# An antibody Fv against lumazine synthase

The target is 6,7-dimethyl-8-ribityllumazine synthase from Akkermansiaceae, an enzyme of riboflavin biosynthesis.

Target sequence: MSSARITIVASRYNEQYTDALIENCIQELDIIMPGTRIEIVRVPGAYEVPVAVKRSIVLADKQPRVVIALGVIIKGSTDHADLIGASVTHSLQQIALDTLVPVIHEVILVNDEKQAFARCIGSALNRGREAARAATAMLELIEQPK

Starting design: VH: EVKLEESGGGLVQPGGSMKLSCAASGFSFNPAIMDWVRQSPEKGLEWVAEIMYFGGRLAIHYAESVKGRFTVSRDDSKSSVYLQMNSLRAEDTGIYYCSGEPLYYWGQGTLVTVSA VL: QVVLTQSPGIMSASPGEKVTITCSASSSVDWMYWFQQKPGTSPKLWIYSTSDLVSGVPARFRGSGSGTSYSLTISRMEAEDAATYYCQQDDIDSLTFGGGTKLEIK

Structure prediction before any mutation:
Amino acid sequence: MSSARITIVASRYNEQYTDALIENCIQELDIIMPGTRIEIVRVPGAYEVPVAVKRSIVLADKQPRVVIALGVIIKGSTDHADLIGASVTHSLQQIALDTLVPVIHEVILVNDEKQAFARCIGSALNRGREAARAATAMLELIEQPK
Amino acid sequence: EVKLEESGGGLVQPGGSMKLSCAASGFSFNPAIMDWVRQSPEKGLEWVAEIMYFGGRLAIHYAESVKGRFTVSRDDSKSSVYLQMNSLRAEDTGIYYCSGEPLYYWGQGTLVTVSA
Amino acid sequence: QVVLTQSPGIMSASPGEKVTITCSASSSVDWMYWFQQKPGTSPKLWIYSTSDLVSGVPARFRGSGSGTSYSLTISRMEAEDAATYYCQQDDIDSLTFGGGTKLEIK
């Protein structure tokens, strides 16, 4: 059995929007790379995404070629959301650098449900579809080693 | 192709009323978030109102300058959004745009002139 | 409500010149949006989420900033970039726009 080509690690929190991110990402991947094998890993929240990404790369029997990290953080009136967003961003970049597996970062931070709608469900500014396009671009890059 | 088309503008006296319409087409679903934005040479772009319907929830917001005088509504069976404007003032004069998703799709605008 | 102050109000630039337009917010916001408008047309969303270019926007455009200070930069002015640019925010209970910056070609 071949390993997954692309692994999606997605948080559950704000699941109306995170489910939409996943659906849009998969739909776009089906358009631009039909037949790509996709495995999905769900974690409770955005803070848990990096450890699941690292486990999916380091502990897998066959390493994924690209990992897509998805999540939605809706900012309240607190700095806590910004701190989580910064921690996730730094950790995901470090995992990619340590493993040389591309990690597409779409654990998004938005102000409110209006912005979450625009980024996760709307068509024009959809971050799930952007994640799929970025993953494809990186897959093409790494499939040509020298 | 996504299109938004405003209608219903014109000349109205201060204190009068007017109803603007915005017809939406080319969307896979009715836009969840629709806005009214107006523009005048003196004030530039000015947000007026927003109506959101998503997940069974309706949310409506107004700029302070129009609160109590303007009412936004939507009829998804006609893919339309409306702006009822009452107690109109000279400073309400401008081009009124509808916009969706939000503020990504824009209509051509309809001119409202409030003058004696 | 958050007041957005754009600077300059009007400017001219020669082809190839670097252009910077600023937007100052009266209180901290998380995201800035930029619109381009040419005479006789509707505004177009140009930059969203502070730094993300809308599809089709030339790569010479950049958005940047945080807190109360944001900017739109054109690395090399072209004639087609002549337009009025508006910043916009929606972080706090209301949507507000800046007063606009009219960019002219010399």

Every structure and change in binding described here is computed, not measured. Binder residues are marked HC (heavy chain) or LC (light chain) and numbered sequentially along each chain; unmarked residues belong to the target.

The starting design sits over a helix running from E113 to I121 and its neighboring loops. HC F54 lies against Q16, Y17, F117 and I121, while HC E101 hydrogen-bonds to the backbone of S123 and A124. HC E50 and LC D90 form salt bridges with K114, LC D30 with K75, and LC D52 with R127. Each design is compared with its parent, the best design so far.

Design 1. Y to N at HC position 105, Y to R at LC 48 and D to Y at LC 91 give a severely compromised binder in the model. No reliable pose emerges. In the parent, HC Y105 rests on A124 and LC Y48 on R119 and L125. Removing both rings and introducing a positive charge near R119 may explain the result.

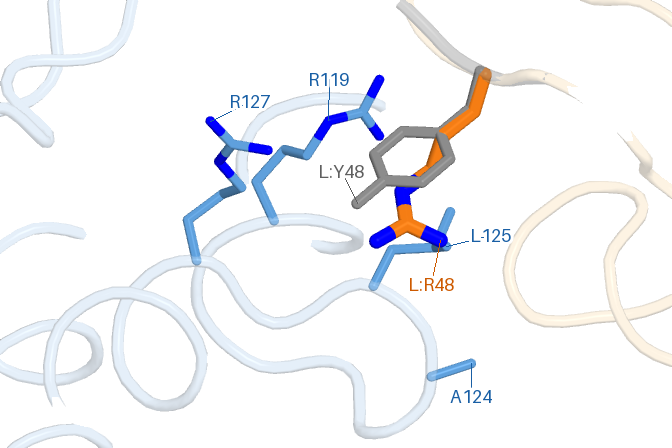
Y to R at LC 48, overlaid on the parent's pose near R119, A124, L125 and R127, with the old side chain gray, the new orange and target residues blue. Each close-up shows one of several predicted models, with close polar atoms joined by dashes; the text follows the consensus of the predictions, so the two can differ.

Design 2. In this model, A to M at HC 32, Y to F at LC 48 and D to S at LC 90 leave the binder worse at binding. LC F48 keeps the tyrosine's contacts, but HC M32 only grazes F117, and LC S90 cannot form the salt bridge with K114. These two losses are the likelier causes.

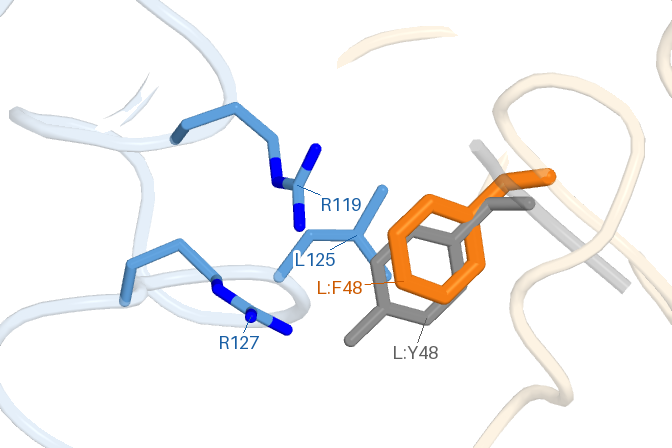
Y to F at LC 48, beside R119, L125 and R127.

Design 3. D to F at LC 30 with W to E at LC 31 is predicted to be strongly affinity-enhancing. LC 30 trades its salt bridge for packing across K75, L109, V110 and N111, a partly nonpolar patch that appears to suit a ring. LC 31 gives up its contacts with N111 and only brushes Q115 and R119. This design becomes the parent.

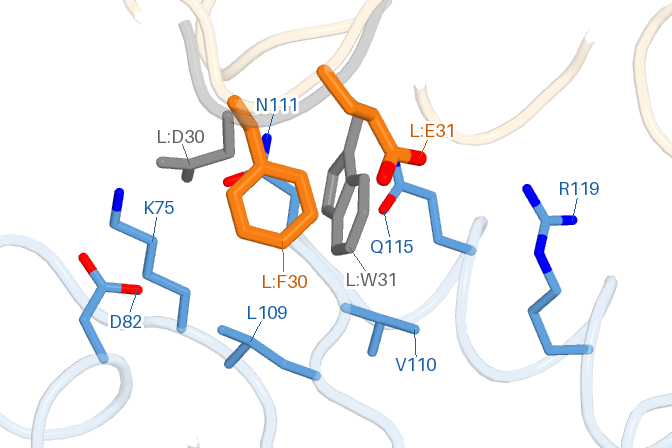
D to F at LC 30 and W to E at LC 31, with K75, L109, V110, N111, Q115 and R119.

Design 4. With Y to H at HC 104 and D to N at LC 91, the binder is expected to bind less avidly than the parent. The smaller histidine keeps A124 but loses L125, and LC 91 loses the hydrogen bond it makes to N111 in the parent. Either loss could be responsible.

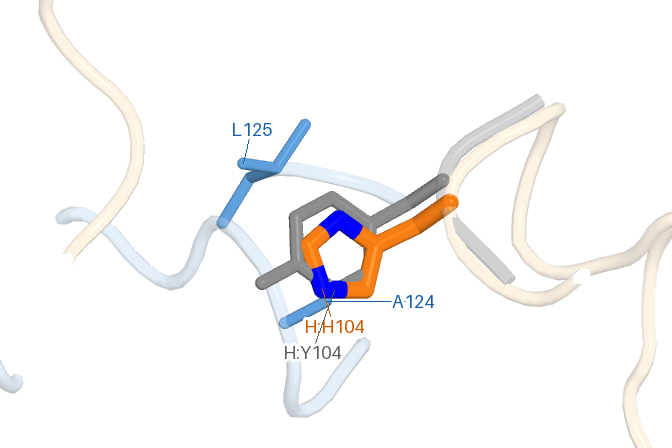
Y to H at HC 104, beside A124 and L125.

Design 5. E to Y at HC 50, Y to A at HC 104 and F to L at LC 30 shift predicted binding very unfavorably. K114 loses its salt bridges to HC 50 and LC D90, gaining just one from HC D35. HC A104 scarcely reaches A124, and LC L30 no longer meets K75. Charge pairing and packing probably both suffer.

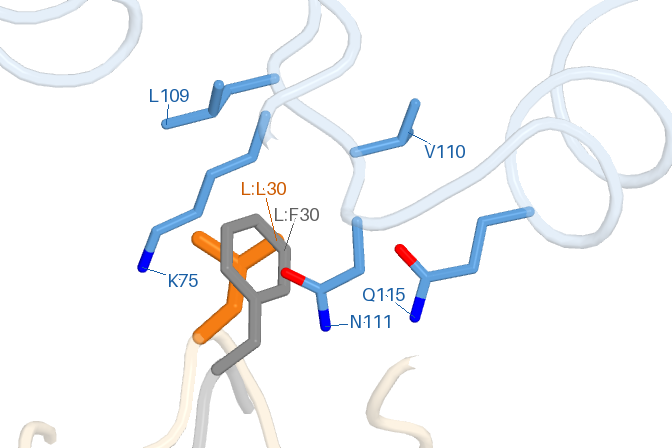
F to L at LC 30, with K75, L109, V110, N111 and Q115.

Design 6. With F to Y at HC 29, P to E at HC 102 and Y to W at LC 48, predicted affinity increases. HC 102 leaves K114 to lie against A118 and L125 and form a salt bridge with R119. The broad indole of LC W48 keeps R119 and L125 and extends the packing to R127 and E130. HC 29 has no stable contact before or after, so the other two probably supply the gain. All three are carried forward.

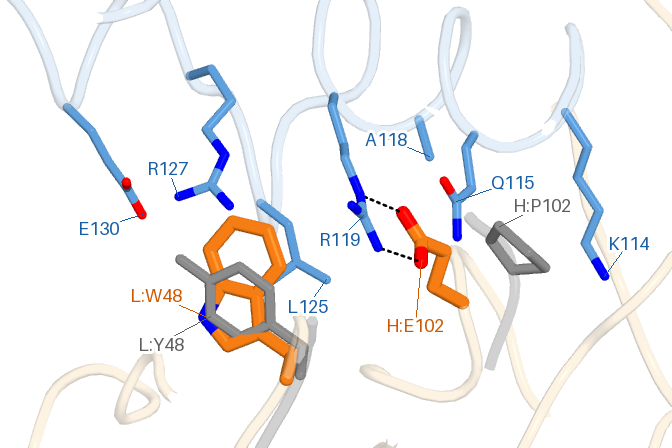
Y to W at LC 48 and P to E at HC 102, with A118, R119, L125, R127 and E130.

Design 7. E to L at HC 102, F to D at LC 30 and W to Y at LC 48 yield a much poorer modelled binder. Leucine touches K114, Q115 and A118 but cannot pair with R119, which also loses its bonds to LC E31 and LC Y33. LC D30 lets go of L109, V110 and Q115, and LC Y48 covers less surface, despite a hydrogen bond to R127.

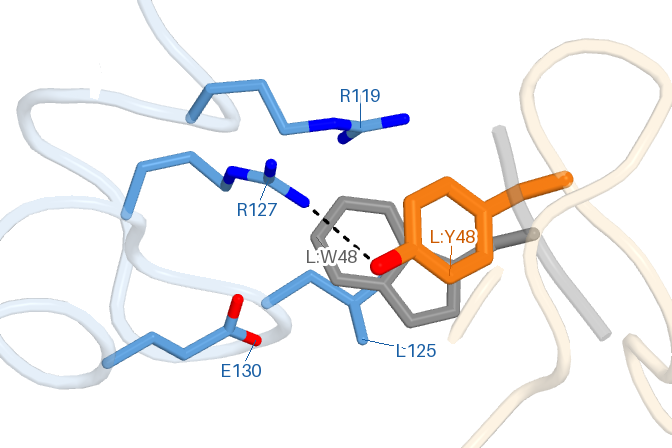
W to Y at LC 48, with R119, L125, R127 and E130.

Design 8. In the model, I to S at HC 33, M to F at HC 52 and I to G at LC 92 leave the binder better at binding. HC S33 still touches K114, while the ring of HC F52 spans both E113 and K114, plausibly helped by its smaller neighbor. LC 92 goes from no stable contact to grazing N111 and D112, and HC Y29 now settles on F117 and G122. Although two hydrogen bonds are lost elsewhere, this becomes the parent.

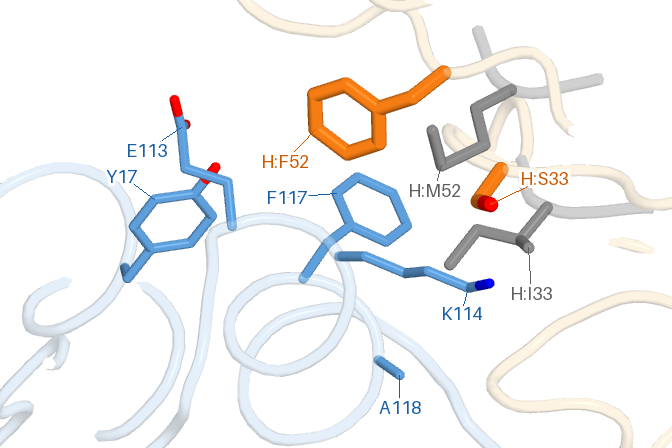
M to F at HC 52 and I to S at HC 33, near E113, K114 and F117.

Design 9. The combination of Y to S at HC 29, E to D at HC 102 and Y to F at LC 33 is computed to be strongly affinity-lowering. HC S29 loses F117 and G122. The shorter HC D102 keeps the R119 salt bridge but not the packing on Q115, A118 and L125, suggesting that reach matters as well as charge. Lacking the hydroxyl, LC F33 cannot hydrogen-bond to Q115 or R119.

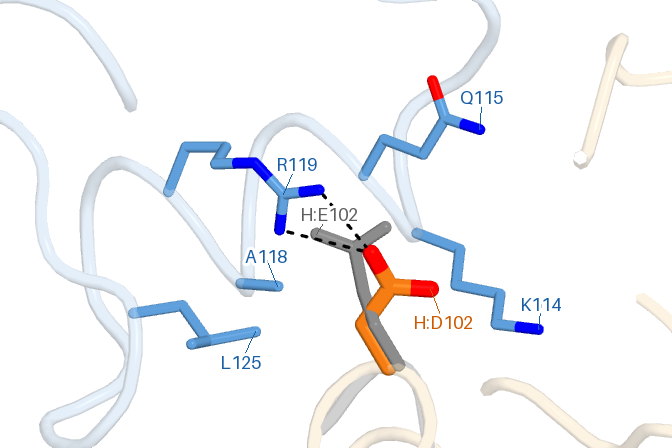
E to D at HC 102, with Q115, A118, R119 and L125.

Design 10. With S to N at HC 33, E to L at HC 101 and W to I at LC 48, predicted binding is far less avid than the parent's. The model finds no dependable pose, so any explanation is tentative. HC 33 grows beside K114, leucine cannot replace the glutamate's hydrogen bonds to the S123 and A124 backbone, and isoleucine offers much less surface than tryptophan.

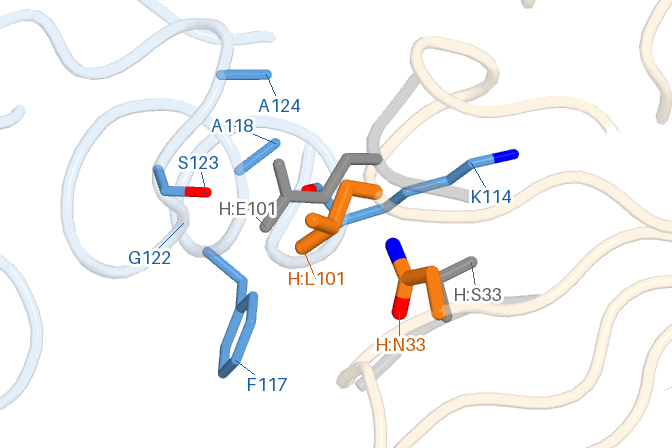
E to L at HC 101 and S to N at HC 33, overlaid on the parent's pose near K114, G122, S123 and A124.

Design 11. A to P at HC 32, F to D at LC 30 and W to Y at LC 48 shift modelled binding sharply for the worse. Proline keeps the F117 contact. LC D30 regains the K75 salt bridge but gives up the ring's packing, and LC Y48 no longer covers R127 and E130, though it hydrogen-bonds to R127. As in design 7, polar bonds seem a poor exchange for broad aromatic contact here.

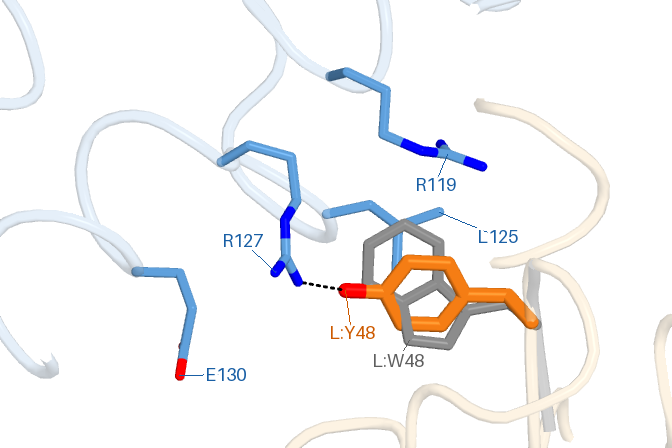
W to Y at LC 48, beside R119, L125, R127 and E130.

Design 12. After E to N at HC 102 and D to K at LC 52, predicted affinity falls steeply. No trustworthy pose results. The parent's acids pair with R119 and R127 respectively; one is now neutral, and the other is positive and likely to repel its former partner.

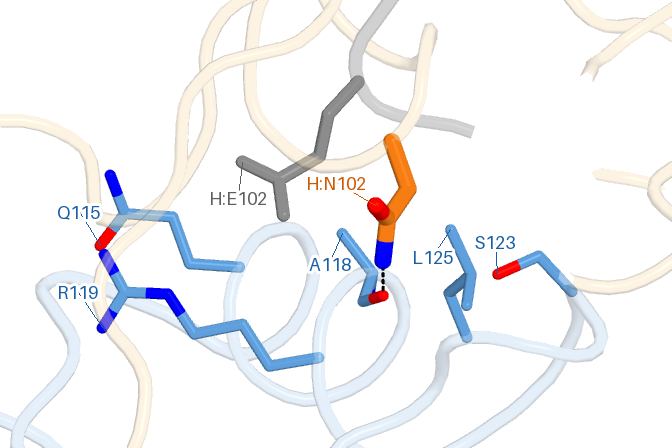
E to N at HC 102, with Q115, A118, R119 and L125.

Design 13. Y to F at HC 29, E to D at HC 102 and Y to N at LC 33 produce a badly compromised binder in the model. HC F29 loses hold of F117 and G122, HC D102 retains only A118, and LC N33 seems too short to reach Q115 or R119. R119 thus loses two polar partners.

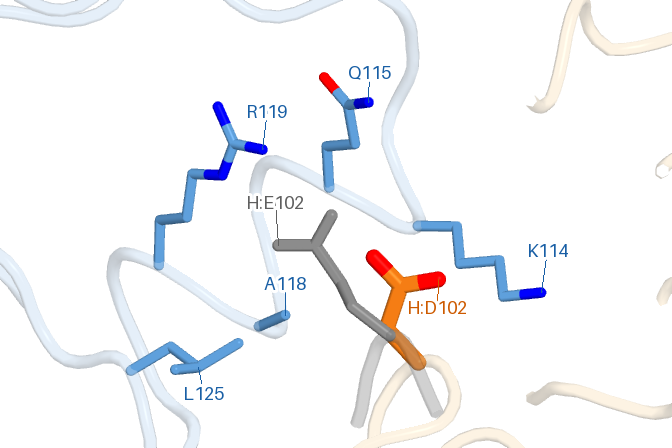
E to D at HC 102, near Q115, A118, R119 and L125.

Design 14. F to Y at HC 52, F to Y at HC 54 and E to G at HC 102 appear in the model to leave binding much worse. The pose moves. HC Y52 keeps only K114, HC Y54 merely brushes Y17, and HC G102 has no stable contact. The added hydroxyls may fit poorly, but their effect cannot be separated from the loss of the glutamate.

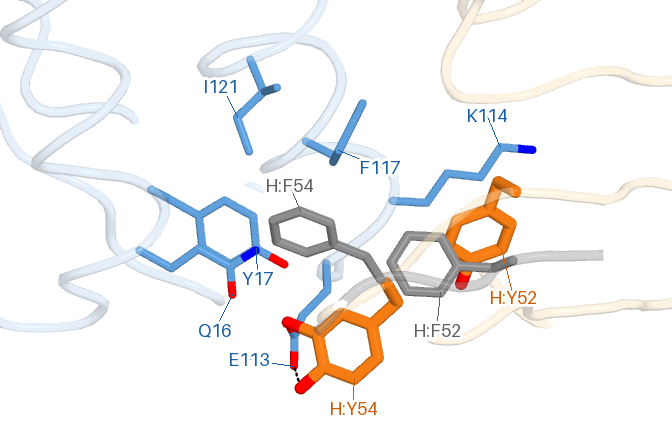
F to Y at HC 52 and HC 54, with Q16, Y17, E113, K114, F117 and I121.

Design 15. The combination of F to L at HC 52, Y to D at HC 105 and F to W at LC 30 is predicted to lower affinity greatly. HC L52 loses E113, and HC D105 loses both the hydrogen bond to S123 and the packing on A124. LC W30 keeps most of the phenylalanine's packing and hydrogen-bonds to Q115, which points to the HC substitutions as the likelier cause.

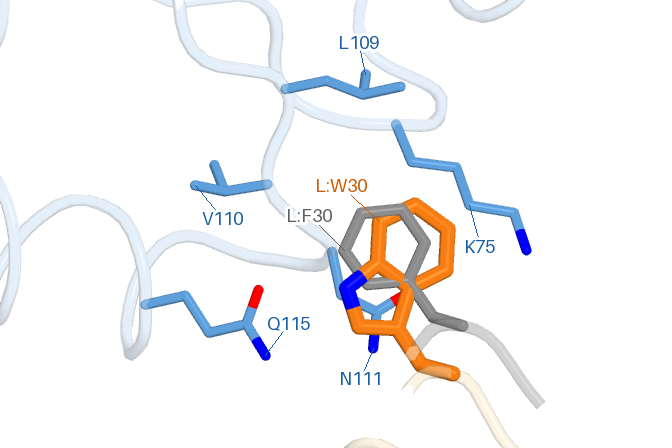
F to W at LC 30, with K75, L109, V110, N111 and Q115.

Design 8 is the best overall, with a confidently modelled interface and far better predicted binding than the start. It carries the substitutions from designs 3, 6 and 8.

Final design: VH: EVKLEESGGGLVQPGGSMKLSCAASGFSYNPASMDWVRQSPEKGLEWVAEIFYFGGRLAIHYAESVKGRFTVSRDDSKSSVYLQMNSLRAEDTGIYYCSGEELYYWGQGTLVTVSA VL: QVVLTQSPGIMSASPGEKVTITCSASSSVFEMYWFQQKPGTSPKLWIWSTSDLVSGVPARFRGSGSGTSYSLTISRMEAEDAATYYCQQDDGDSLTFGGGTKLEIK

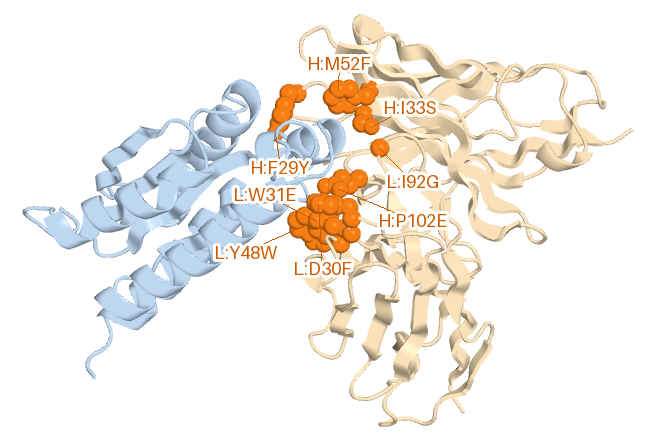
The final complex, with the target pale blue, the binder pale orange and side chains that differ from the start as orange spheres.

## What the target wants

The predictions favor acids facing the target's basic residues: HC D35, HC E50 and LC D90 at K114, HC E102 and LC E31 at R119, and LC D52 at R127. At HC 102 they prefer glutamate, long enough to pack as well as pair. They also favor aromatic cover, with LC F30 over L109 and V110, LC W48 over L125 and the flanking arginines, HC F52 on E113 and K114, and HC Y29 and HC F54 around F117. HC E101, HC Y104 and HC Y105 hold the loop from G122 to A124, while the hydroxyl of LC Y33 serves Q115 and R119.

The predictions disfavor shrinking these rings, neutralizing or shortening the acids, and placing positive charge near R119 or R127. Because every design combines substitutions, these preferences are inferences from the overall pattern, and none isolates the worth of a single residue.